# Shaping a Minibinder Against a YCII-Related Protein

Our target is a YCII-related domain-containing protein from Devosiaceae.

Target sequence: MKFLTMVKTLNPEVARQPPQALMQAIVQLGMEAGARMTETGGMSLAGTVSTRQGQLLTDGPFAEAKEMVGGYAIYELDSDAEIVRWTERFVELHRKHWPEWDGEVTILHLQQFNMAG

Its site centers on a helix bearing Met23, Ile26, Val27 and Met31. Nearby lie a loop with Arg16 and Gln17, a strand with Thr40, and another loop with Met68. The binder is a helical protein of 64 residues.

Starting sequence: NKELEEYEEYAMEVVDELYEEFEEDLAEDDTLDTDYDYAFDFLKLARELVKEYRELQKYVEENS

In silico complex, binder last:
Amino acid sequence: MKFLTMVKTLNPEVARQPPQALMQAIVQLGMEAGARMTETGGMSLAGTVSTRQGQLLTDGPFAEAKEMVGGYAIYELDSDAEIVRWTERFVELHRKHWPEWDGEVTILHLQQFNMAG
Amino acid sequence: NKELEEYEEYAMEVVDELYEEFEEDLAEDDTLDTDYDYAFDFLKLARELVKEYRELQKYVEENS
């Protein structure tokens, strides 16, 4: 089963710098996940394309410096319980090492609708 | 596995070096504390270390 997780800091004006101990623990947790985590990276806003009352609206692509708006990871796991467990461990490390952090991890199950063979 | 253990030690040293450089920069310019870019740079490094570890793990598994 394939999952996408997205990490967002809700209080960036307060939680600016992850503590060193949190950084070490997050890297160690990611290494423990190993091959289960198939992709990871940052997210930055490139633009939007939308329609409103039949009108096409395009905002971007943005040419200026792009701040990351969060991080993502893609996991290959056997169950929903497993991704919840990995995600809880990640959030608990924040609670332990960085208690002033308010944040959330959104978990999406990436469902394949293509013909697999 | 000894190669994976050596990489884990290296990764922790890389994290430590980043924080040492940040603390030195902050001592020279205390306005850096309000800059969100450093937080994202730290998280970016964490992801790169994890990615490299995963690639090494695959190599070790294929050759053992």

All structures and binding outcomes here are computed, not measured. Each mutant is built on and compared with the baseline, the best design so far.

## The central helix and its flanks

Problem: Estimate whether leucine in place of the binder's Val50 improves, impairs, or maintains binding.

Solution: It likely improves predicted binding. On the binder's second helix, valine meets target Val27, Gly30 and Met37. Leucine trades Val27 for Met31, and its longer reach may suit this nonpolar patch. Elsewhere, binder Tyr38 gains target Met23, and binder Phe42 gains target Val27. This mutant becomes the baseline.

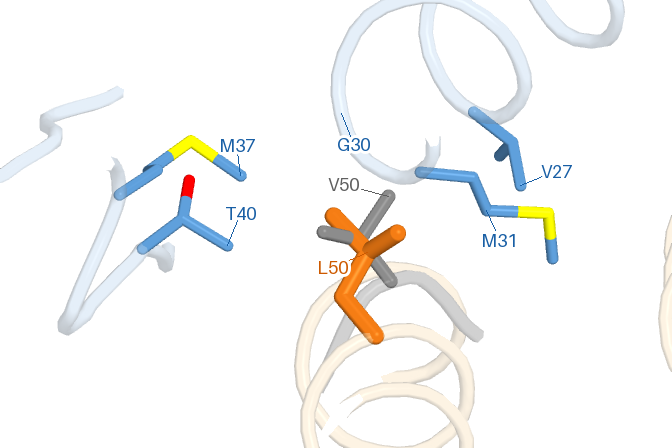
Leucine (orange) in place of Val50 (gray), with target Val27, Gly30, Met31 and Met37 (blue). Only one of the repeated predictions is pictured each time, with dashes for its possible hydrogen bonds; the text counts only contacts that most of the models share.

Problem: Would arginine in place of Phe42 make the binder better?

Solution: Probably not; the prediction is far worse. This second-helix ring rests against target Met23, Ile26 and Val27, where a charge would presumably be costly to bury. The mutant has no reliable placement.

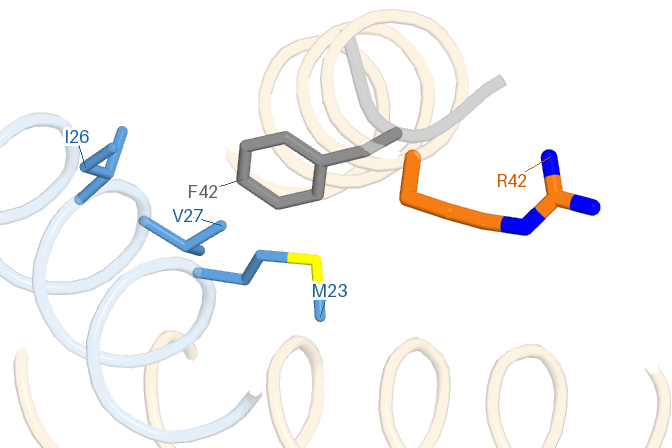
Arginine in place of Phe42, overlaid on the baseline pose, by target Met23, Ile26 and Val27.

Problem: Can you tell me whether binding gets worse or better with isoleucine in place of binder Phe42, valine in place of Leu43 and glutamine in place of Tyr53?

Solution: Far worse, by prediction. Besides the Phe42 patch, these substitutions affect Leu43, lying against target Gly41, Gly42 and Met68, and Tyr53, against target Met31. No convincing complex forms. Lost nonpolar surface may be responsible, but we cannot single out one substitution.

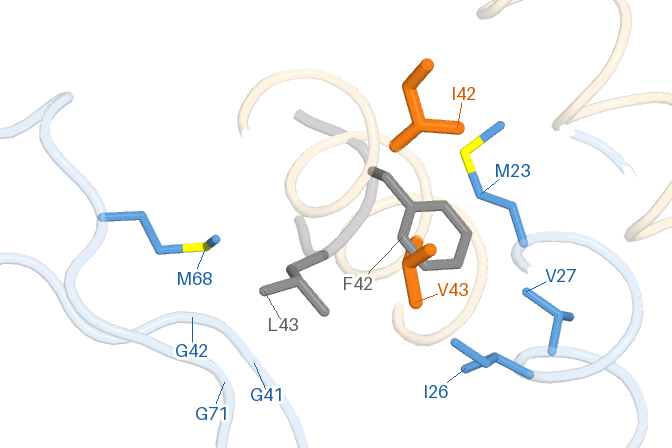
Isoleucine and valine in place of Phe42 and Leu43, overlaid on the baseline pose, near target Met23, Val27 and Met68.

Problem: Estimate the effect of phenylalanine in place of binder Glu8, alanine in place of Tyr36 and serine in place of Ala46. Is binding improved, impaired, or maintained?

Solution: Predicted binding is greatly impaired. Phe8 keeps target Met31 and adds Gln28, while position 46 still only grazes target Val27. Tyr36 covers target Lys66, Glu67 and Met68, whereas alanine just brushes Met68. Uncovering that loop may be the cost, though the substitutions are not tested separately.

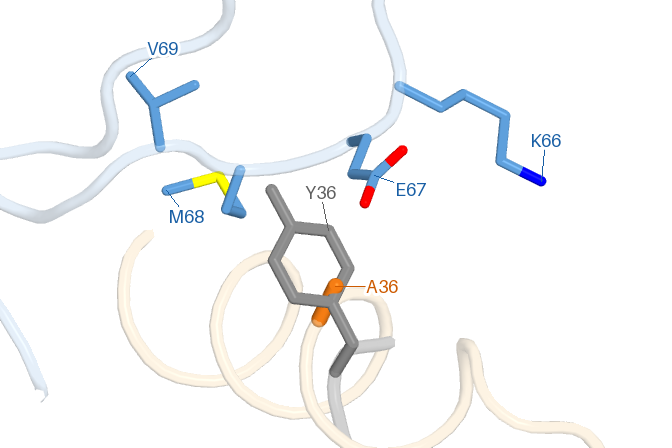
Alanine in place of Tyr36, beside target Lys66, Glu67 and Met68.

Problem: Would asparagine in place of Leu43 make the binder better?

Solution: Probably not; it looks far worse in the prediction. Leucine lies over target Gly41, Gly42 and Met68, and the mutant cannot be placed with confidence. Asparagine's poor fit to helical backbones may contribute.

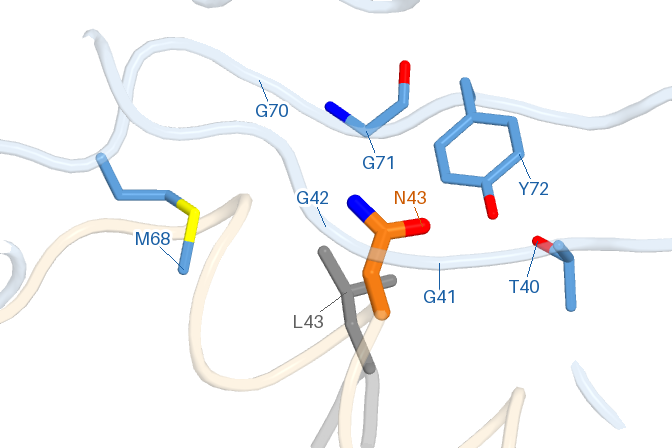
Asparagine in place of Leu43, near target Gly41, Gly42 and Met68.

## The binder's first helix

Problem: Does binding get worse or better with histidine in place of binder Met12, tryptophan in place of Asp16 and methionine in place of Gln57?

Solution: Worse, the prediction suggests, and the binder sits differently. His12 loses methionine's contacts with target Gln24, Val27 and Gln28. Trp16 exchanges hydrogen bonds to target Gln20 and Gln24 for packing against Met23, Gln24 and Val27. Position 57 loses its faint contacts. Apparently the new packing does not repay the combined losses.

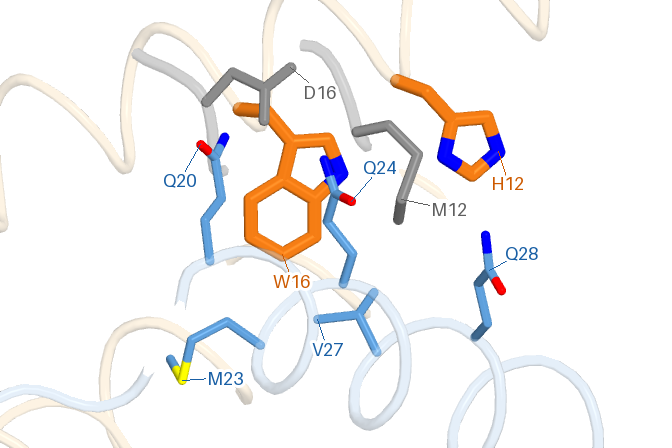
Histidine and tryptophan in place of Met12 and Asp16, along target Gln20, Met23, Gln24, Val27 and Gln28.

Problem: Estimate whether alanine in place of binder Tyr19 improves, impairs, or maintains binding.

Solution: It likely impairs modelled binding severely. Tyrosine hydrogen-bonds to target Gln17 and leans on Gln20 and Met23. A methyl group probably cannot replace either role, and no dependable pose emerges.

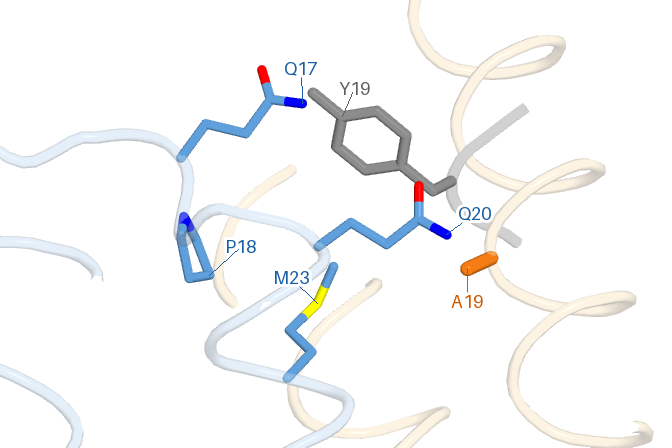
Alanine in place of Tyr19, by target Gln17, Gln20 and Met23.

Problem: Would aspartate in place of Glu8 make the binder better?

Solution: Probably not; predicted binding is far worse. Glutamate touches target Met31, and the mutant's placement is uncertain. Aspartate keeps the charge but is shorter and less comfortable in helices, which may matter. The contact alone does not explain so large a drop.

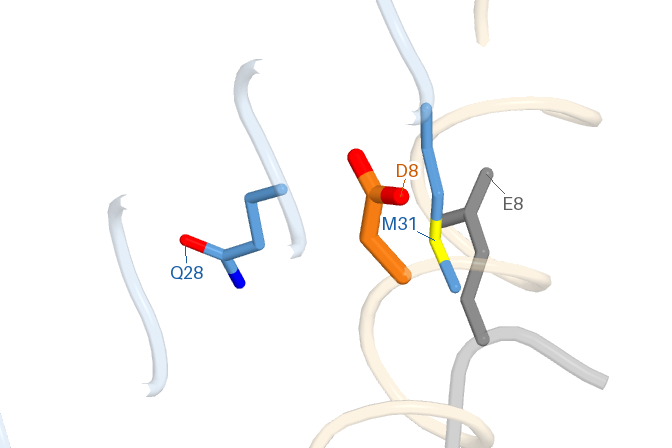
Aspartate in place of Glu8, overlaid on the baseline pose, near target Gln28 and Met31.

Problem: Can you tell me, please, whether binding gets worse or better with threonine in place of binder Tyr7?

Solution: Much worse, as computed. Tyrosine reaches target Met31, while the mutant finds no trustworthy pose. Short, branched threonine may both uncover the methionine and weaken the binder's helix.

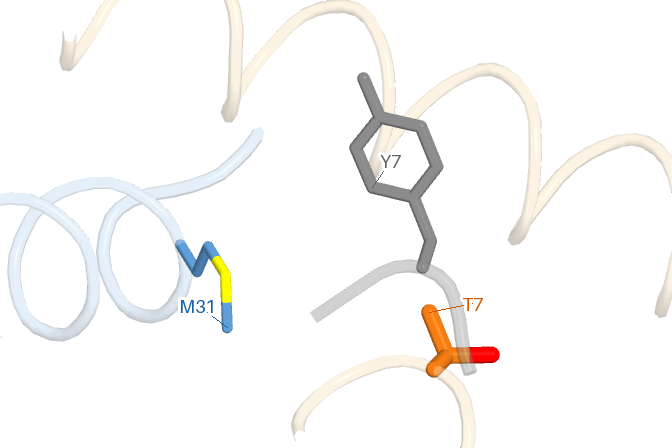
Threonine in place of Tyr7, beside target Met31.

## From the target's Arg16 loop to its Thr40 strand

Problem: Would you estimate that phenylalanine in place of binder Asp35 improves, impairs, or maintains binding?

Solution: It is predicted to impair binding greatly. Aspartate, early in the second helix, forms a salt bridge with target Arg16. Phenylalanine offers no polar group to this polar loop, a possible cause, but the modelled complex is too uncertain to tell.

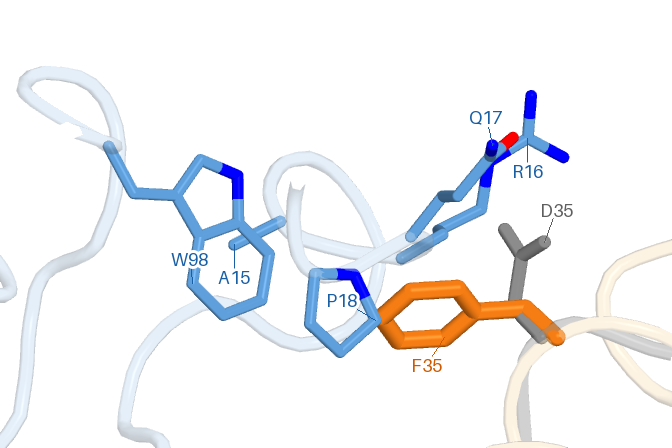
Phenylalanine in place of Asp35, overlaid on the baseline pose, by target Arg16 and Gln17.

Problem: Would serine in place of Leu43, tryptophan in place of Leu50 and serine in place of Gln57 make the binder better?

Solution: Probably, yes; predicted binding improves. Tryptophan keeps leucine's contacts with target Gly30, Met31 and Met37, adds Ile26, Val27 and Thr40, and hydrogen-bonds to the Val27 backbone. Neither serine holds a lasting contact, so Leu43's packing is dispensable in this combination. The broad indole plausibly drives the gain, although no mutant isolates it. All three substitutions enter the baseline.

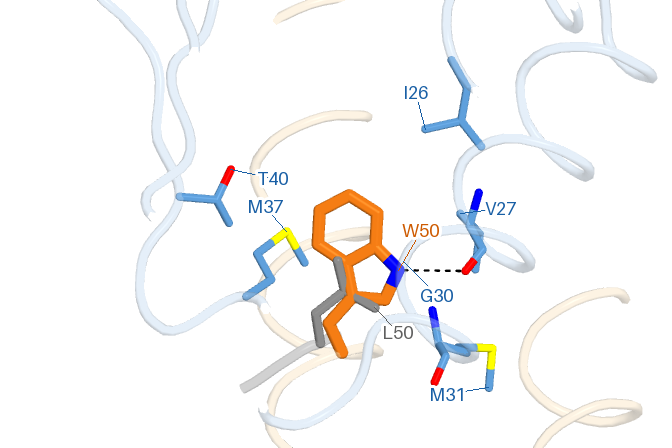
Tryptophan in place of Leu50, among target Ile26, Val27, Gly30, Met31, Met37 and Thr40.

Problem: Does binding get worse or better with tyrosine in place of binder Glu23 and glutamine in place of both Asp33 and Asp35?

Solution: Most likely neither, by prediction. Tyr23 gives up a hydrogen bond to target Gln17 and merely skims Gln20. Position 33 stays out of steady contact. Gln35 loses the salt bridge to target Arg16 but makes a backbone hydrogen bond to Gln17. Gains and losses may cancel, and the baseline stands.

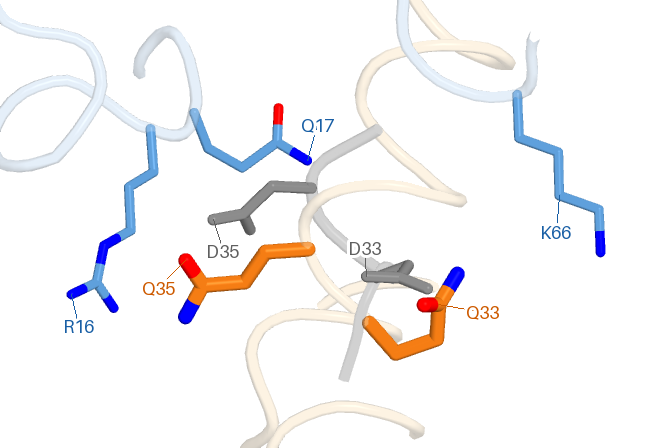
Glutamines in place of Asp33 and Asp35, near target Arg16, Gln17 and Lys66.

Problem: Estimate whether proline in place of binder Asp35, glutamine in place of Arg47 and valine in place of Tyr53 together improve, impair, or maintain binding.

Solution: They likely impair computed binding sharply. The original residues meet the target at Arg16, at Thr40 and Gly41, and at Met31, respectively. The mutant has no credible pose. Proline could distort the second helix, but any of the three may be responsible.

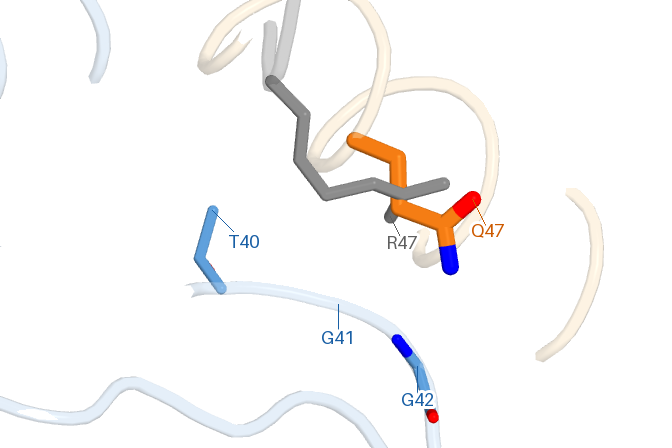
Glutamine in place of Arg47, by target Thr40, Gly41 and Gly42.

Problem: Would serine in place of Glu23 make the binder better?

Solution: Probably not; predicted binding looks about unchanged. Like glutamate, serine hydrogen-bonds from the first helix to target Gln17. The pose shifts, parting binder Asp35 from target Arg16 while bringing binder Tyr19 against target Gln17, perhaps an even trade. We keep the baseline.

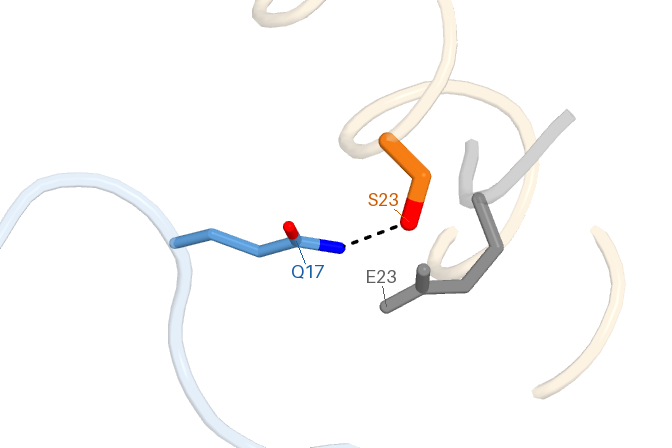
Serine in place of Glu23, beside target Gln17.

Problem: Can you tell me whether binding gets worse or better with tyrosine in place of binder Asp35?

Solution: Far better, the prediction says. The salt bridge goes, but tyrosine lies against target Arg16 and Gln17. Binder Tyr19 gains hydrogen bonds to target Gln17 and the Pro18 backbone, and binder Leu26 also reaches Gln17. Tyrosine's hydroxyl may suit this polar edge better than phenylalanine's bare ring, though phenylalanine was tried on an earlier baseline. Tyr35 is carried forward.

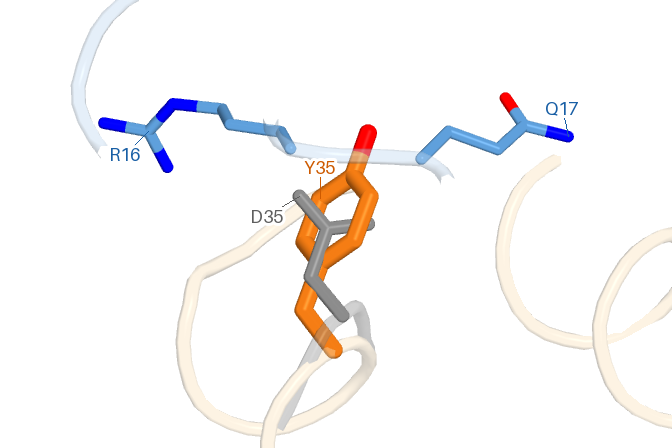
Tyrosine in place of Asp35, beside target Arg16 and Gln17.

## Around the target's Met23

Problem: Estimate whether methionine in place of binder Ala39 improves, impairs, or maintains binding.

Solution: It likely maintains predicted binding. This second-helix position switches from target Met68 to Met23. Binder Asp30 gains a salt bridge to target Arg16, while binder Tyr19 and Tyr35 lose interactions with target Gln17. The exchange seems balanced, and alanine stays.

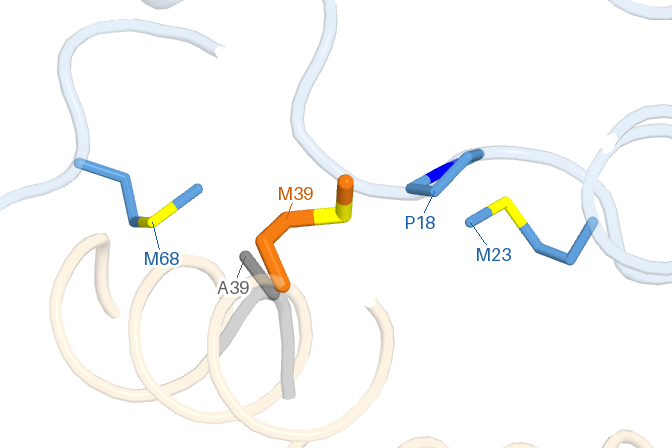
Methionine in place of Ala39, near target Pro18, Met23 and Met68.

Problem: Would leucine in place of Phe42 make the binder better?

Solution: Probably not; modelled binding looks worse. Leucine retains target Met23 but loses Ile26 and Val27. Being nonpolar appears insufficient without the ring's breadth.

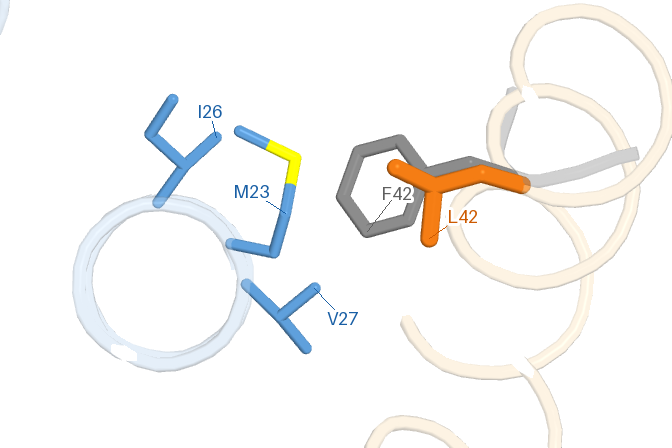
Leucine in place of Phe42, by target Met23, Ile26 and Val27.

## The whole interface

The best design carries tyrosine in place of Asp35, serine in place of Leu43, tryptophan in place of Val50 and serine in place of Gln57. It is predicted to bind far better than the start, with a confidently modelled interface.

Final sequence: NKELEEYEEYAMEVVDELYEEFEEDLAEDDTLDTYYDYAFDFSKLARELWKEYRELSKYVEENS

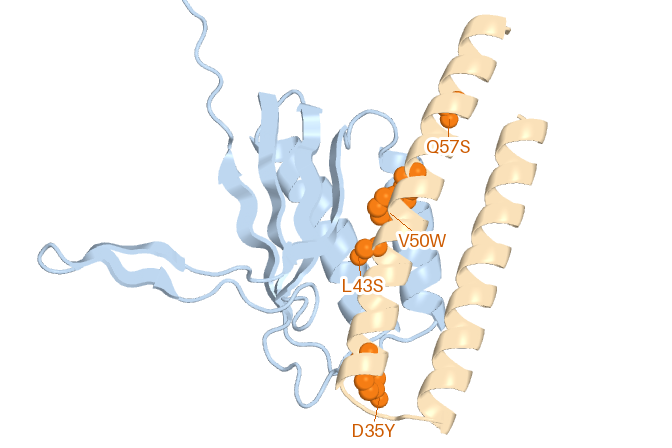
The final complex, with the target pale blue, the binder pale orange and the substituted side chains as orange spheres.

What, then, does this target want? The predictions favor broad nonpolar side chains along its central helix: binder Phe42 across target Met23, Ile26 and Val27, binder Trp50 over target Gly30 and its neighbors, and binder Tyr7 beside target Met31. At the target's Arg16 loop they favor rings with a polar tip, binder Tyr19 and Tyr35. Binder Met12, Asp16, Tyr36, Arg47 and Tyr53 also seem worth keeping, though they are changed only in groups, while positions 23 and 39 allow some latitude.

On the binder, the predictions argue against a charge or a smaller side chain at position 42, shortening Tyr7, Glu8 or Tyr19, asparagine at 43, and assuming that phenylalanine can stand in for tyrosine at 35.